The target is an AMP-binding enzyme from Aeromonas hydrophila; the sequence shown may be only one domain of it. The binder is a nanobody, and residues in both chains are numbered sequentially along the sequences given here.

Target sequence: SWGENIQPETIEQRLVDHPAVAQALVVPMPSDEWGQRPAAFIDWHGEPVPDSELAAWIRNALPGFMVPDHWLPWPDLGGNLKPSRQRLGKIAQQQTTRARQAE

Starting nanobody sequence: QVQLVESGGGLVQAGGSLRLSCAASGFTLSTLSTRWYRQAPGKEREWVAAIDSDGSITYYADSVKGRFTISRDNAKNTVYLQMNSLKPEDTAVYYCNVAKLGDSSYTTQYWGQGTQVTVSA

Here is the predicted structure of the unmutated complex.
Amino acid sequence: SWGENIQPETIEQRLVDHPAVAQALVVPMPSDEWGQRPAAFIDWHGEPVPDSELAAWIRNALPGFMVPDHWLPWPDLGGNLKPSRQRLGKIAQQQTTRARQAE
Amino acid sequence: QVQLVESGGGLVQAGGSLRLSCAASGFTLSTLSTRWYRQAPGKEREWVAAIDSDGSITYYADSVKGRFTISRDNAKNTVYLQMNSLKPEDTAVYYCNVAKLGDSSYTTQYWGQGTQVTVSA
């Protein structure tokens, strides 16, 4: 599970080691099977690469359970807001709620 | 004790070439992606190029693609930026950068002091 077996910082470090990635933040996101699973927000230097490439990049160096289930674009926080794990965590939870309500 | 040191900057005429070096001390570059950024006076710092830990993957900003080449020599703990076909628009302070996780925060970014590149018309 998230809190005992996954350090989000480890996933973030592997992500920023990919040359296309400028920044990454990993947050918990609800999962029906596993309680909470990693979701990654990615800020790109230039053009994004496919999520499958980042997933393979992580698998090449980290156990498979650390591969994020969700890949989210870096949010537009406005000029005065800084990204944080708490703020991005709220955004991820809101996106899960909106998706379920839209069904 | 942990430092990144850029070198190789200078004054060069348009069309010329320079090779910048980024040497690390106090930690090892071979486990980290290394990036080059630049900042012209009055402008925001912008990303230029990146190379992965073993040198197999490189990425470049559109403005430098085809003119600049990033490379690494892990035995020397050094990353290079070969800059060819230089333009006055390339005038900036060039910084190397790594992102490495700290104990209780997201990533900690380490920056060198920079090396000045000036391209005259």
């Amino acid at each position: 599970s998230w809190g005992e077996n996954i350090q989000p910082e480890t996933i973030e470090q592997r992500l920023v080691d990919h040359p296309a990635v400028a920044q990454a933040l990993v947050v918990p996101m609800p999962s029906d099977e596993w309680g909470q699973r990693p979701a990654a927000f990615i800020d790109w230097h230039g053009e994004p690469v496919p999520d499958s490439e980042l997933a393979a990049w992580i698998r090449n160096a980290l156990p498979g359970f650390m591969v994020p289930d969700h890949w989210l674009p870096w949010p537009d926080l406005g000029g005065n807001l800084k990204p944080s794990r708490q703020r991005l965590g709220k955004i991820a939870q809101q996106q899960t709620t909106r998706a379920r309500q839209a069904e | 004790q942990v430092q990144l040191v850029e070198s190789g900057g200078g004054l060069v005429q348009a069309g010329g070439s320079l090779r910048l070096s980024c040497a690390a001390s106090g930690f090892t570059l071979s486990t980290l992606s290394t990036r080059w950024y630049r900042q012209a006076p009055g402008k925001e710092r912008e990303w230029v190029a990146a190379i992965d830990s073993d040198g197999s993957i490189t990425y470049y900003a559109d403005s430098v693609k085809g003119r600049f080449t990033i490379s690494r020599d892990n035995a020397k703990n050094t990353v290079y930026l070969q800059m060819n076909s230089l333009k006055p628009e390339d005038t900036a302070v060039y910084y190397c950068n790594v992102a490495k996780l700290g104990d209780s925060s997201y990533t900690t970014q380490y920056w060198g002091q920079g090396t000045q590149v000036t391209v005259s018309a």

The structures and binding effects described here are all computed, not measured, and only experiments could confirm them.

The first variant carried Arg35→Lys, in CDR1. The mutation was predicted to be strongly deleterious, and the reference remained the starting design. In the reference, the Arg35 side chain hydrogen-bonded to the backbone of the target's Val21 and Ala22. With Lys35 the model gave no placement that could be trusted, so its new contacts are unknown. Lysine keeps the positive charge, so charge alone was probably not what made arginine valuable; its broader hydrogen-bonding group may matter more.

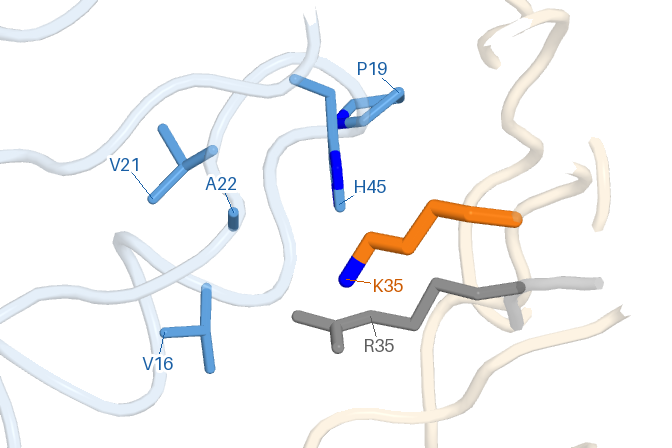
Arg35→Lys in close-up, with the old side chain in gray, the new one in orange and the target's Val16, Pro19, Val21, Ala22 and His45 in blue. Only one of the repeated predictions is pictured each time, with dashes for its possible hydrogen bonds; the text counts only contacts that most of the models share.

The next variant tested Arg35→Pro at the same CDR1 position. It was predicted to bind far more weakly than the reference, which was kept. Arg35 again stood to lose its side-chain hydrogen bonds to the backbone of Val21 and Ala22. Proline has no polar side-chain group with which to replace them, a likely reason for the drop. The model did not settle on a reliable position for Pro35 against the target.

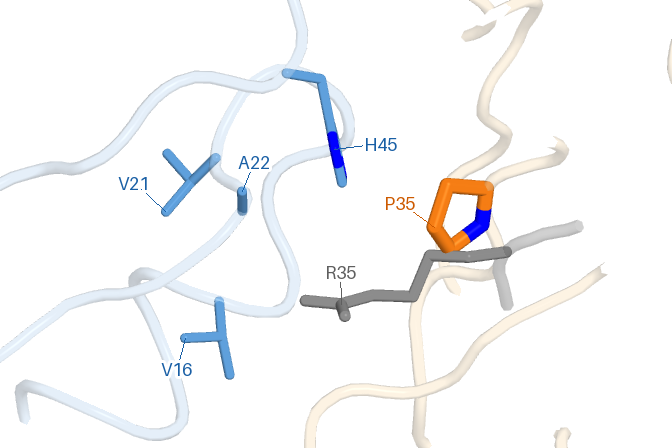
Arg35→Pro in close-up, near the target's Val16, Val21, Ala22 and His45.

Arg35→Leu followed, placing a purely hydrophobic side chain at this position. The predicted effect was negative and large, and the mutation was not carried forward. Leucine has some of arginine's bulk but cannot form side-chain hydrogen bonds to the backbone of Val21 and Ala22, which probably counted against it. Its own contacts could not be read, because the predicted placement was too uncertain.

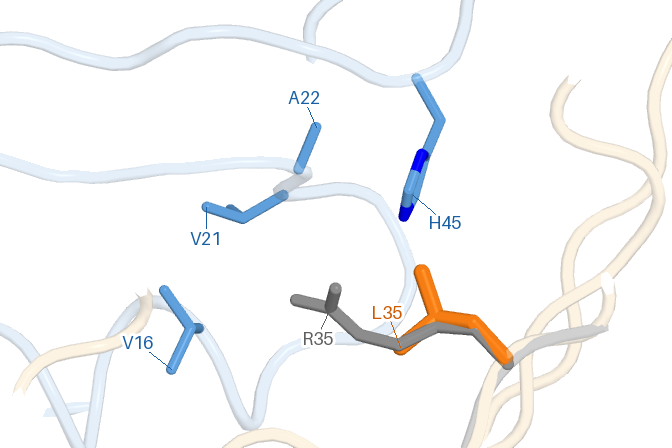
Arg35→Leu in close-up, the variant laid onto the earlier design's pose, with the target's Val16, Val21, Ala22 and His45.

The variant with Ser33→Asp changed another CDR1 residue. The mutation was predicted to be severely damaging, so the reference kept its serine. Ser33 is small and uncharged, and it rested against the target's Asp17. Aspartate brings a larger, negatively charged side chain to that spot, which is probably a poor match for its surroundings. No dependable arrangement emerged for Asp33, so any clash or repulsion remains an inference.

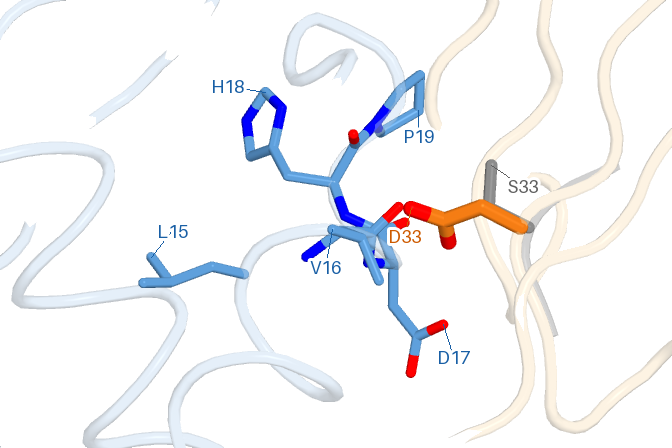
Ser33→Asp in close-up, the variant laid onto the earlier design's pose, with the target's Leu15, Val16, Asp17, His18 and Pro19.

Leu32→Asp was tried next, one position earlier in CDR1. The modelled interaction became much weaker, and the reference did not change. Leu32 had sat at the margin of the interface, with only slight contact to the target's Gln13 and Asp17. The mutation exchanged a hydrophobic side chain for a negative one close to the negative Asp17, so like-charge repulsion is a plausible cause. The position of Asp32 itself was not predicted with confidence.

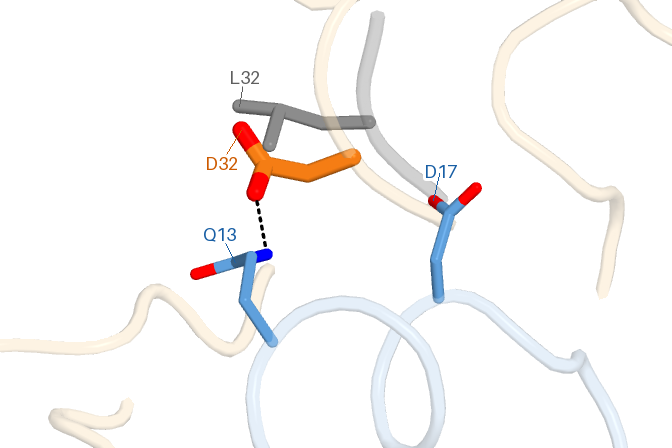
Leu32→Asp in close-up, near the target's Gln13 and Asp17.

Attention then moved to CDR3 with Tyr106→Glu. This variant was predicted to bind more weakly, a plain loss rather than an extreme one, and the reference stood. Tyr106 had packed against the target's Leu25. Glutamate is charged and lacks an aromatic ring, so it was probably a poorer partner for that hydrophobic side chain. Where Glu106 would come to rest was left unclear by the model.

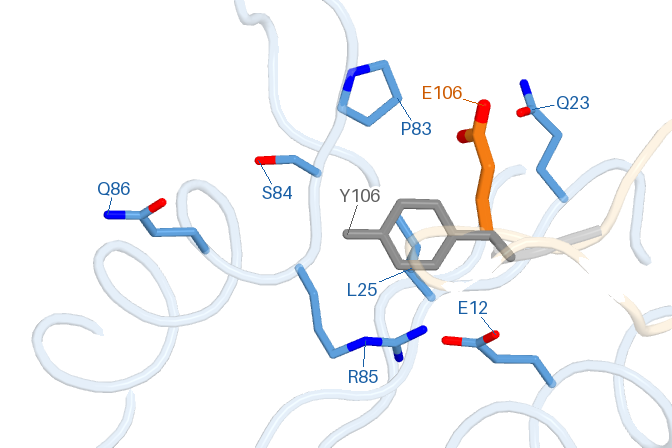
Tyr106→Glu in close-up, with the target's Glu12, Gln23, Leu25, Pro83, Ser84, Arg85 and Gln86.

Lys100→Tyr, also in CDR3, was predicted to be deleterious, and Lys100 was retained. That lysine had made only marginal contact with the target's Gln13, and Tyr100 held no lasting contact at all. Losses appeared elsewhere: the binder's Tyr59 no longer packed on His18 or Val49, and Leu101 no longer packed on Glu9. The larger aromatic side chain may have disturbed its surroundings without earning a contact of its own.

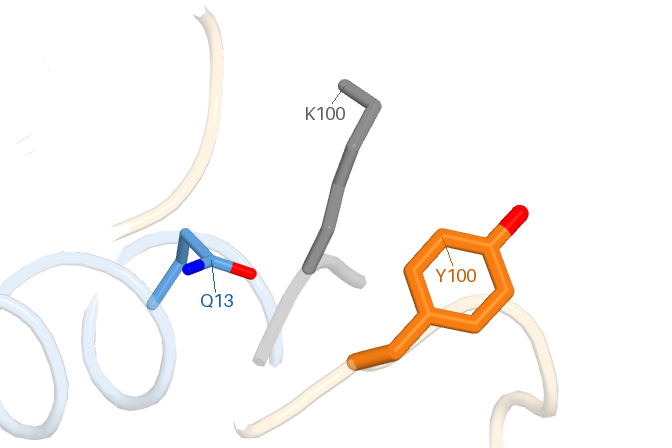
Lys100→Tyr in close-up, near the target's Gln13.

Ser33→Lys returned to the CDR1 position facing Asp17. The predicted effect was negative and large, leaving the reference as it was. A positive lysine might have been expected to suit the negative Asp17, yet it fared badly, as aspartate had. Taken together, the two results suggest that this spot prefers a small, uncharged side chain to a longer, charged one. No reliable pose was obtained for Lys33, so the inference rests on the outcomes rather than on observed contacts.

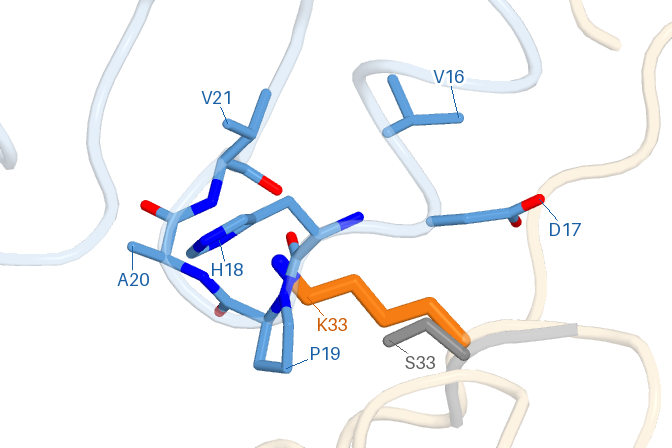
Ser33→Lys in close-up, the variant laid onto the earlier design's pose, with the target's Val16, Asp17, His18, Pro19, Ala20 and Val21.

The variant with Ala99→Pro altered the start of CDR3. It was predicted to bind much more tightly and became the new reference. Ala99 had used its backbone to hydrogen-bond to Gln13; Pro99 instead packed on the target's Val16, and the whole pose shifted. Ser33 gained a backbone hydrogen bond to Asp17, and Tyr37 one to His45, although Asp52 now lay near the like-charged Asp17. Leu101 lost its packing on Glu9 and its backbone hydrogen bond to Gln13, and Tyr106 left Leu25. Proline's rigidity may have favored the new arrangement, but the shift makes any single cause uncertain.

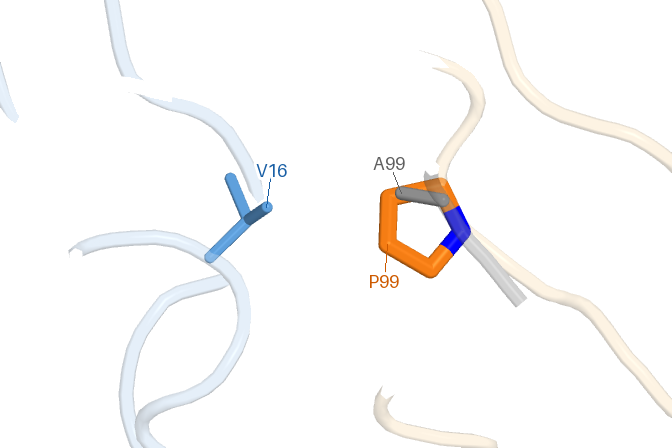
Ala99→Pro in close-up, near the target's Val16.

On this new reference, Ile57→Leu was tested in CDR2. The mutation was predicted to be neutral and was not carried forward. Ile57 packed on the target's Pro19 and Trp57; Leu57 kept both and added His18. Elsewhere, Leu101 lost its packing on Gln13 and Val16, and Asp103 came close to the like-charged Glu9. Isoleucine and leucine are similar in size and hydrophobicity, which fits the small effect.

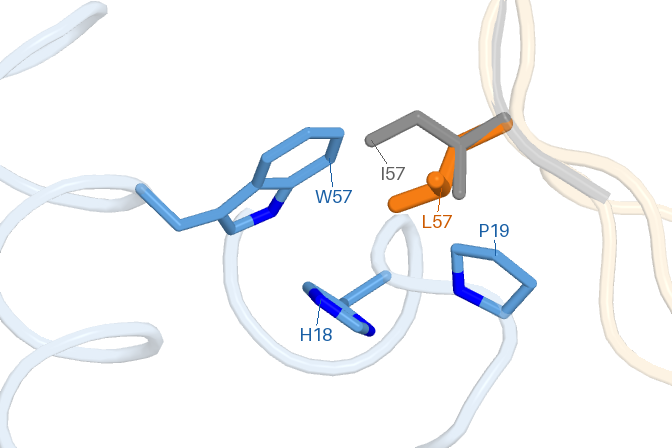
Ile57→Leu in close-up, with the target's His18, Pro19 and Trp57.

Leu101→Thr changed a CDR3 residue that, in the shifted pose, packed on the target's Glu12, Gln13 and Val16. Predicted binding stayed about the same, and leucine was kept. Thr101 still packed on Glu12 and formed a hydrogen bond to Gln13, but the contact with Val16 disappeared, as did Ser105's packing on Arg85. The new polar contact may have roughly compensated for the lost hydrophobic packing.

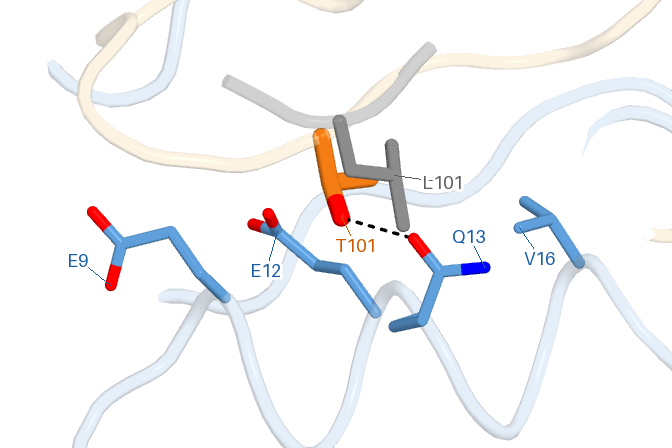
Leu101→Thr in close-up, with the target's Glu9, Glu12, Gln13 and Val16.

Tyr106→Glu was then repeated in the shifted pose. This time it was predicted to be tolerated, with no clear gain or loss, and the reference was unchanged. Tyr106 now packed on the target's Lys82, Pro83 and Ser84 rather than Leu25. Glu106 kept only Ser84, and Leu101 lost its contact with Val16. The milder result suggests that tyrosine's value depended on its surroundings, and it was not touching Leu25 here.

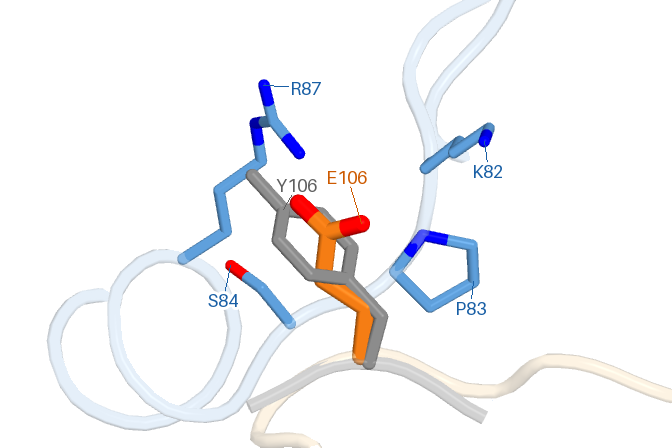
Tyr106→Glu in close-up in the shifted pose, with the target's Lys82, Pro83, Ser84 and Arg87.

The variant carrying Ser105→Gly, in CDR3, was predicted to be advantageous by a plain margin and became the new reference, with Pro99 retained. Ser105 had packed on the target's Arg85 and hydrogen-bonded with it backbone to backbone. Gly105 gave up the packing but kept a backbone hydrogen bond to Arg85. Around it, Leu101 regained Glu9, while Tyr106 regained Leu25 and its side chain hydrogen-bonded to the backbone of Arg85. In exchange, Leu101 lost Val16, Ser104 lost its backbone hydrogen bond to Arg85, and Tyr106 lost Lys82. Glycine's small size and flexibility may have helped the loop resettle.

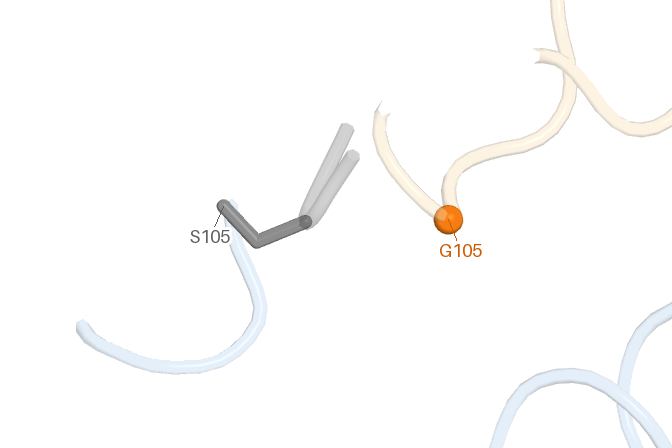
Ser105→Gly in close-up, the old binder laid onto the new pose, with no target residue near enough to be drawn.

Thr107→Leu came next in CDR3. The modelled interaction got weaker, so threonine stayed in the reference. Thr107 had hydrogen-bonded to the target's Gln13; Leu107 packed on Glu12, Gln13 and Val16 instead. Pro99 gained a backbone hydrogen bond to Gln13, but Tyr59 lost Val49, Leu101 lost Gln13, and Gly105 lost its backbone hydrogen bond to Arg85. More local packing evidently did not make up for these changes, perhaps because a polar side chain suits Gln13 better.

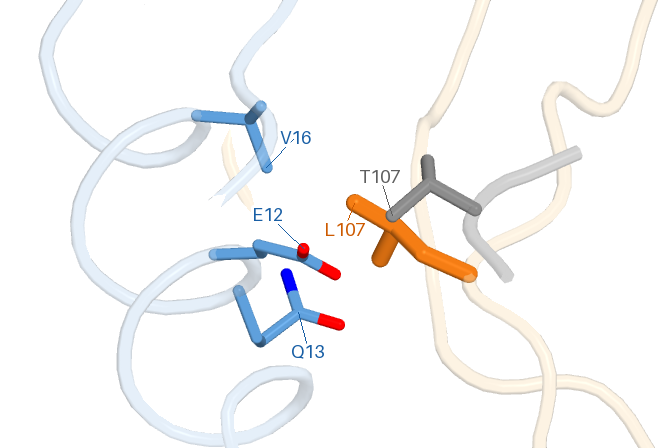
Thr107→Leu in close-up, with the target's Glu12, Gln13 and Val16.

Ile57→Leu was tried again, now on the reference containing Pro99 and Gly105. Its predicted effect was once more neutral, and Ile57 remained. Leucine preserved the packing on the target's Pro19 and Trp57 and again added His18, with no other notable contact change. The extra contact brought no clear predicted benefit, consistent with a close hydrophobic substitution.

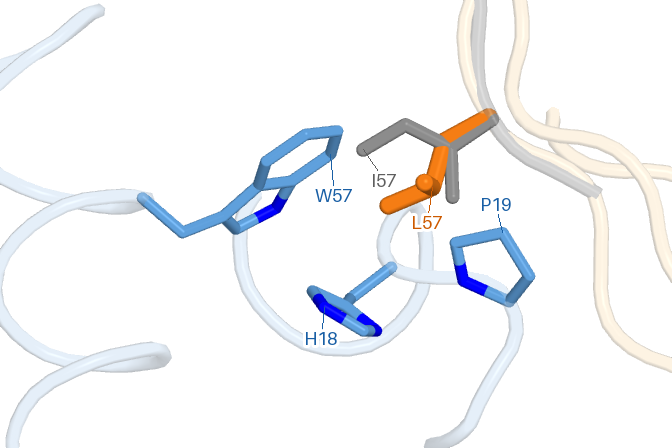
Ile57→Leu in close-up on the later reference, with the target's His18, Pro19 and Trp57.

Thr34→Pro, in CDR1, was predicted to be damaging, and the reference kept Thr34. Neither threonine nor proline held a lasting contact with the target, so the effect was probably indirect. Ser33's side chain lost its hydrogen bond to the backbone of Val16, and Asp52 stopped packing on Asp17, while Tyr59 gained contact with His18. Proline's rigid ring may have disturbed the neighboring loop.

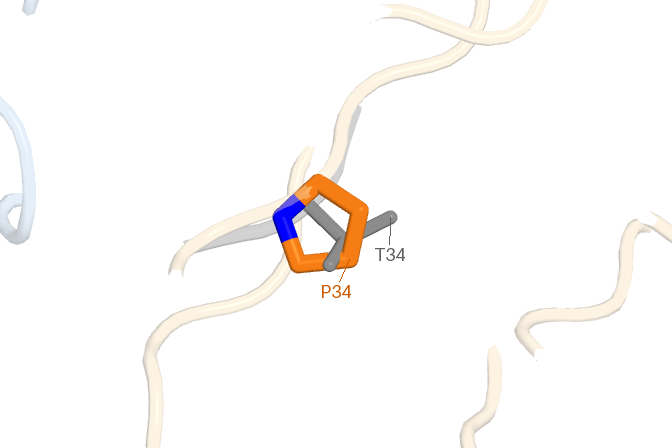
Thr34→Pro in close-up, with no target residue near enough to be drawn.

Ser53→Gly, in CDR2, was predicted to be about neutral and was not adopted. Ser53 had hydrogen-bonded to the target's Asp17 through both backbone and side chain; Gly53 held no steady contact. Ser33 also lost its side-chain hydrogen bond to the backbone of Val16, whereas Pro99 gained a backbone hydrogen bond to Gln13. Asp52 moved away from Asp17, losing packing but also an unfavorable closeness of like charges. That relief may have offset part of the loss, though the contacts do not fully explain the result.

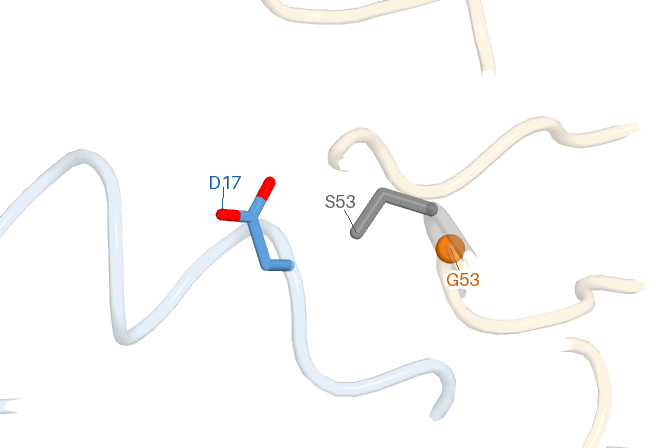
Ser53→Gly in close-up, near the target's Asp17.

The last variant, Gln109→Asn, changed a CDR3 residue at the edge of the interface. It was predicted to bind about as well as the reference, and glutamine was kept. Gln109 had only grazed the target's Ala22 and Gln23; the shorter Asn109 made no steady contact, and Tyr59 lost Val49. Both side chains are polar amides, and the original contact was slight, which may explain the small effect.

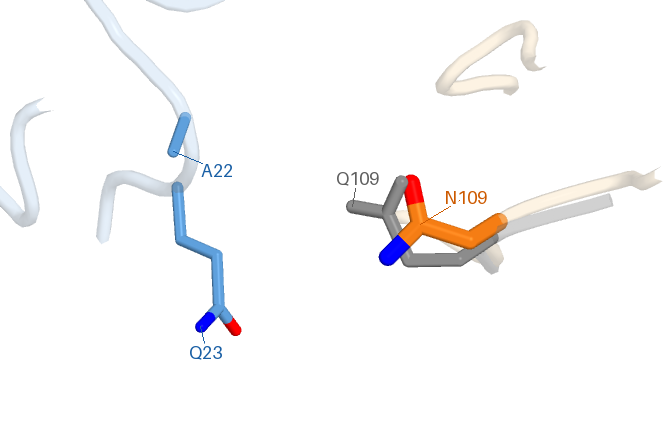
Gln109→Asn in close-up, near the target's Ala22 and Gln23.

The overall best design therefore combined Ala99→Pro + Ser105→Gly, and was predicted to bind far more tightly than the starting nanobody.

Final nanobody sequence: QVQLVESGGGLVQAGGSLRLSCAASGFTLSTLSTRWYRQAPGKEREWVAAIDSDGSITYYADSVKGRFTISRDNAKNTVYLQMNSLKPEDTAVYYCNVPKLGDSGYTTQYWGQGTQVTVSA

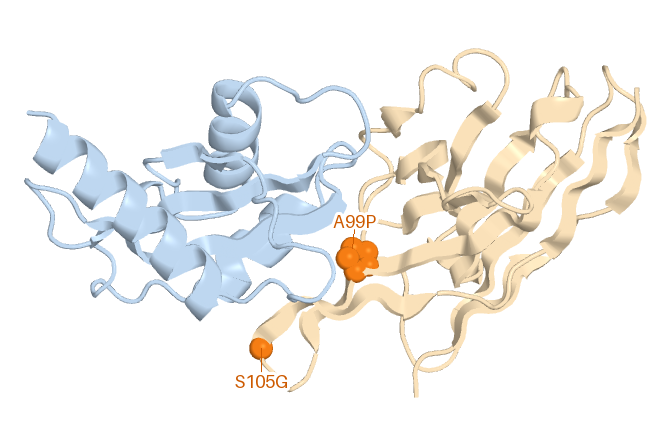
The whole final complex, with the target in pale blue, the binder in pale orange and the side chains that differ from the start shown as orange spheres.

For this target, the predictions favor an arginine at position 35, where its side chain can hydrogen-bond to the backbone of Val21 and Ala22; lysine, proline and leucine all fared much worse. Beside Asp17, they favor a small, uncharged residue at 33 and advise against aspartate at 32. Proline at 34 is also best avoided.

In CDR3, proline at 99 and glycine at 105 were favored, the latter tested only with Pro99 already present. Threonine at 107, facing Gln13, was preferred to leucine. Tyrosine at 106 looks useful when it can reach Leu25, but glutamate was tolerated in a pose where it did not, and the final pose was not tested. Tyrosine at 100 was unfavorable in the original pose.

Against Pro19 and Trp57, a hydrophobic residue at 57 fits, with isoleucine and leucine nearly interchangeable. Position 101 accepted leucine or threonine, while 53 and 109 tolerated the changes tried. The broader lesson is that a new contact does not guarantee tighter predicted binding: what happens to the neighboring loops matters too.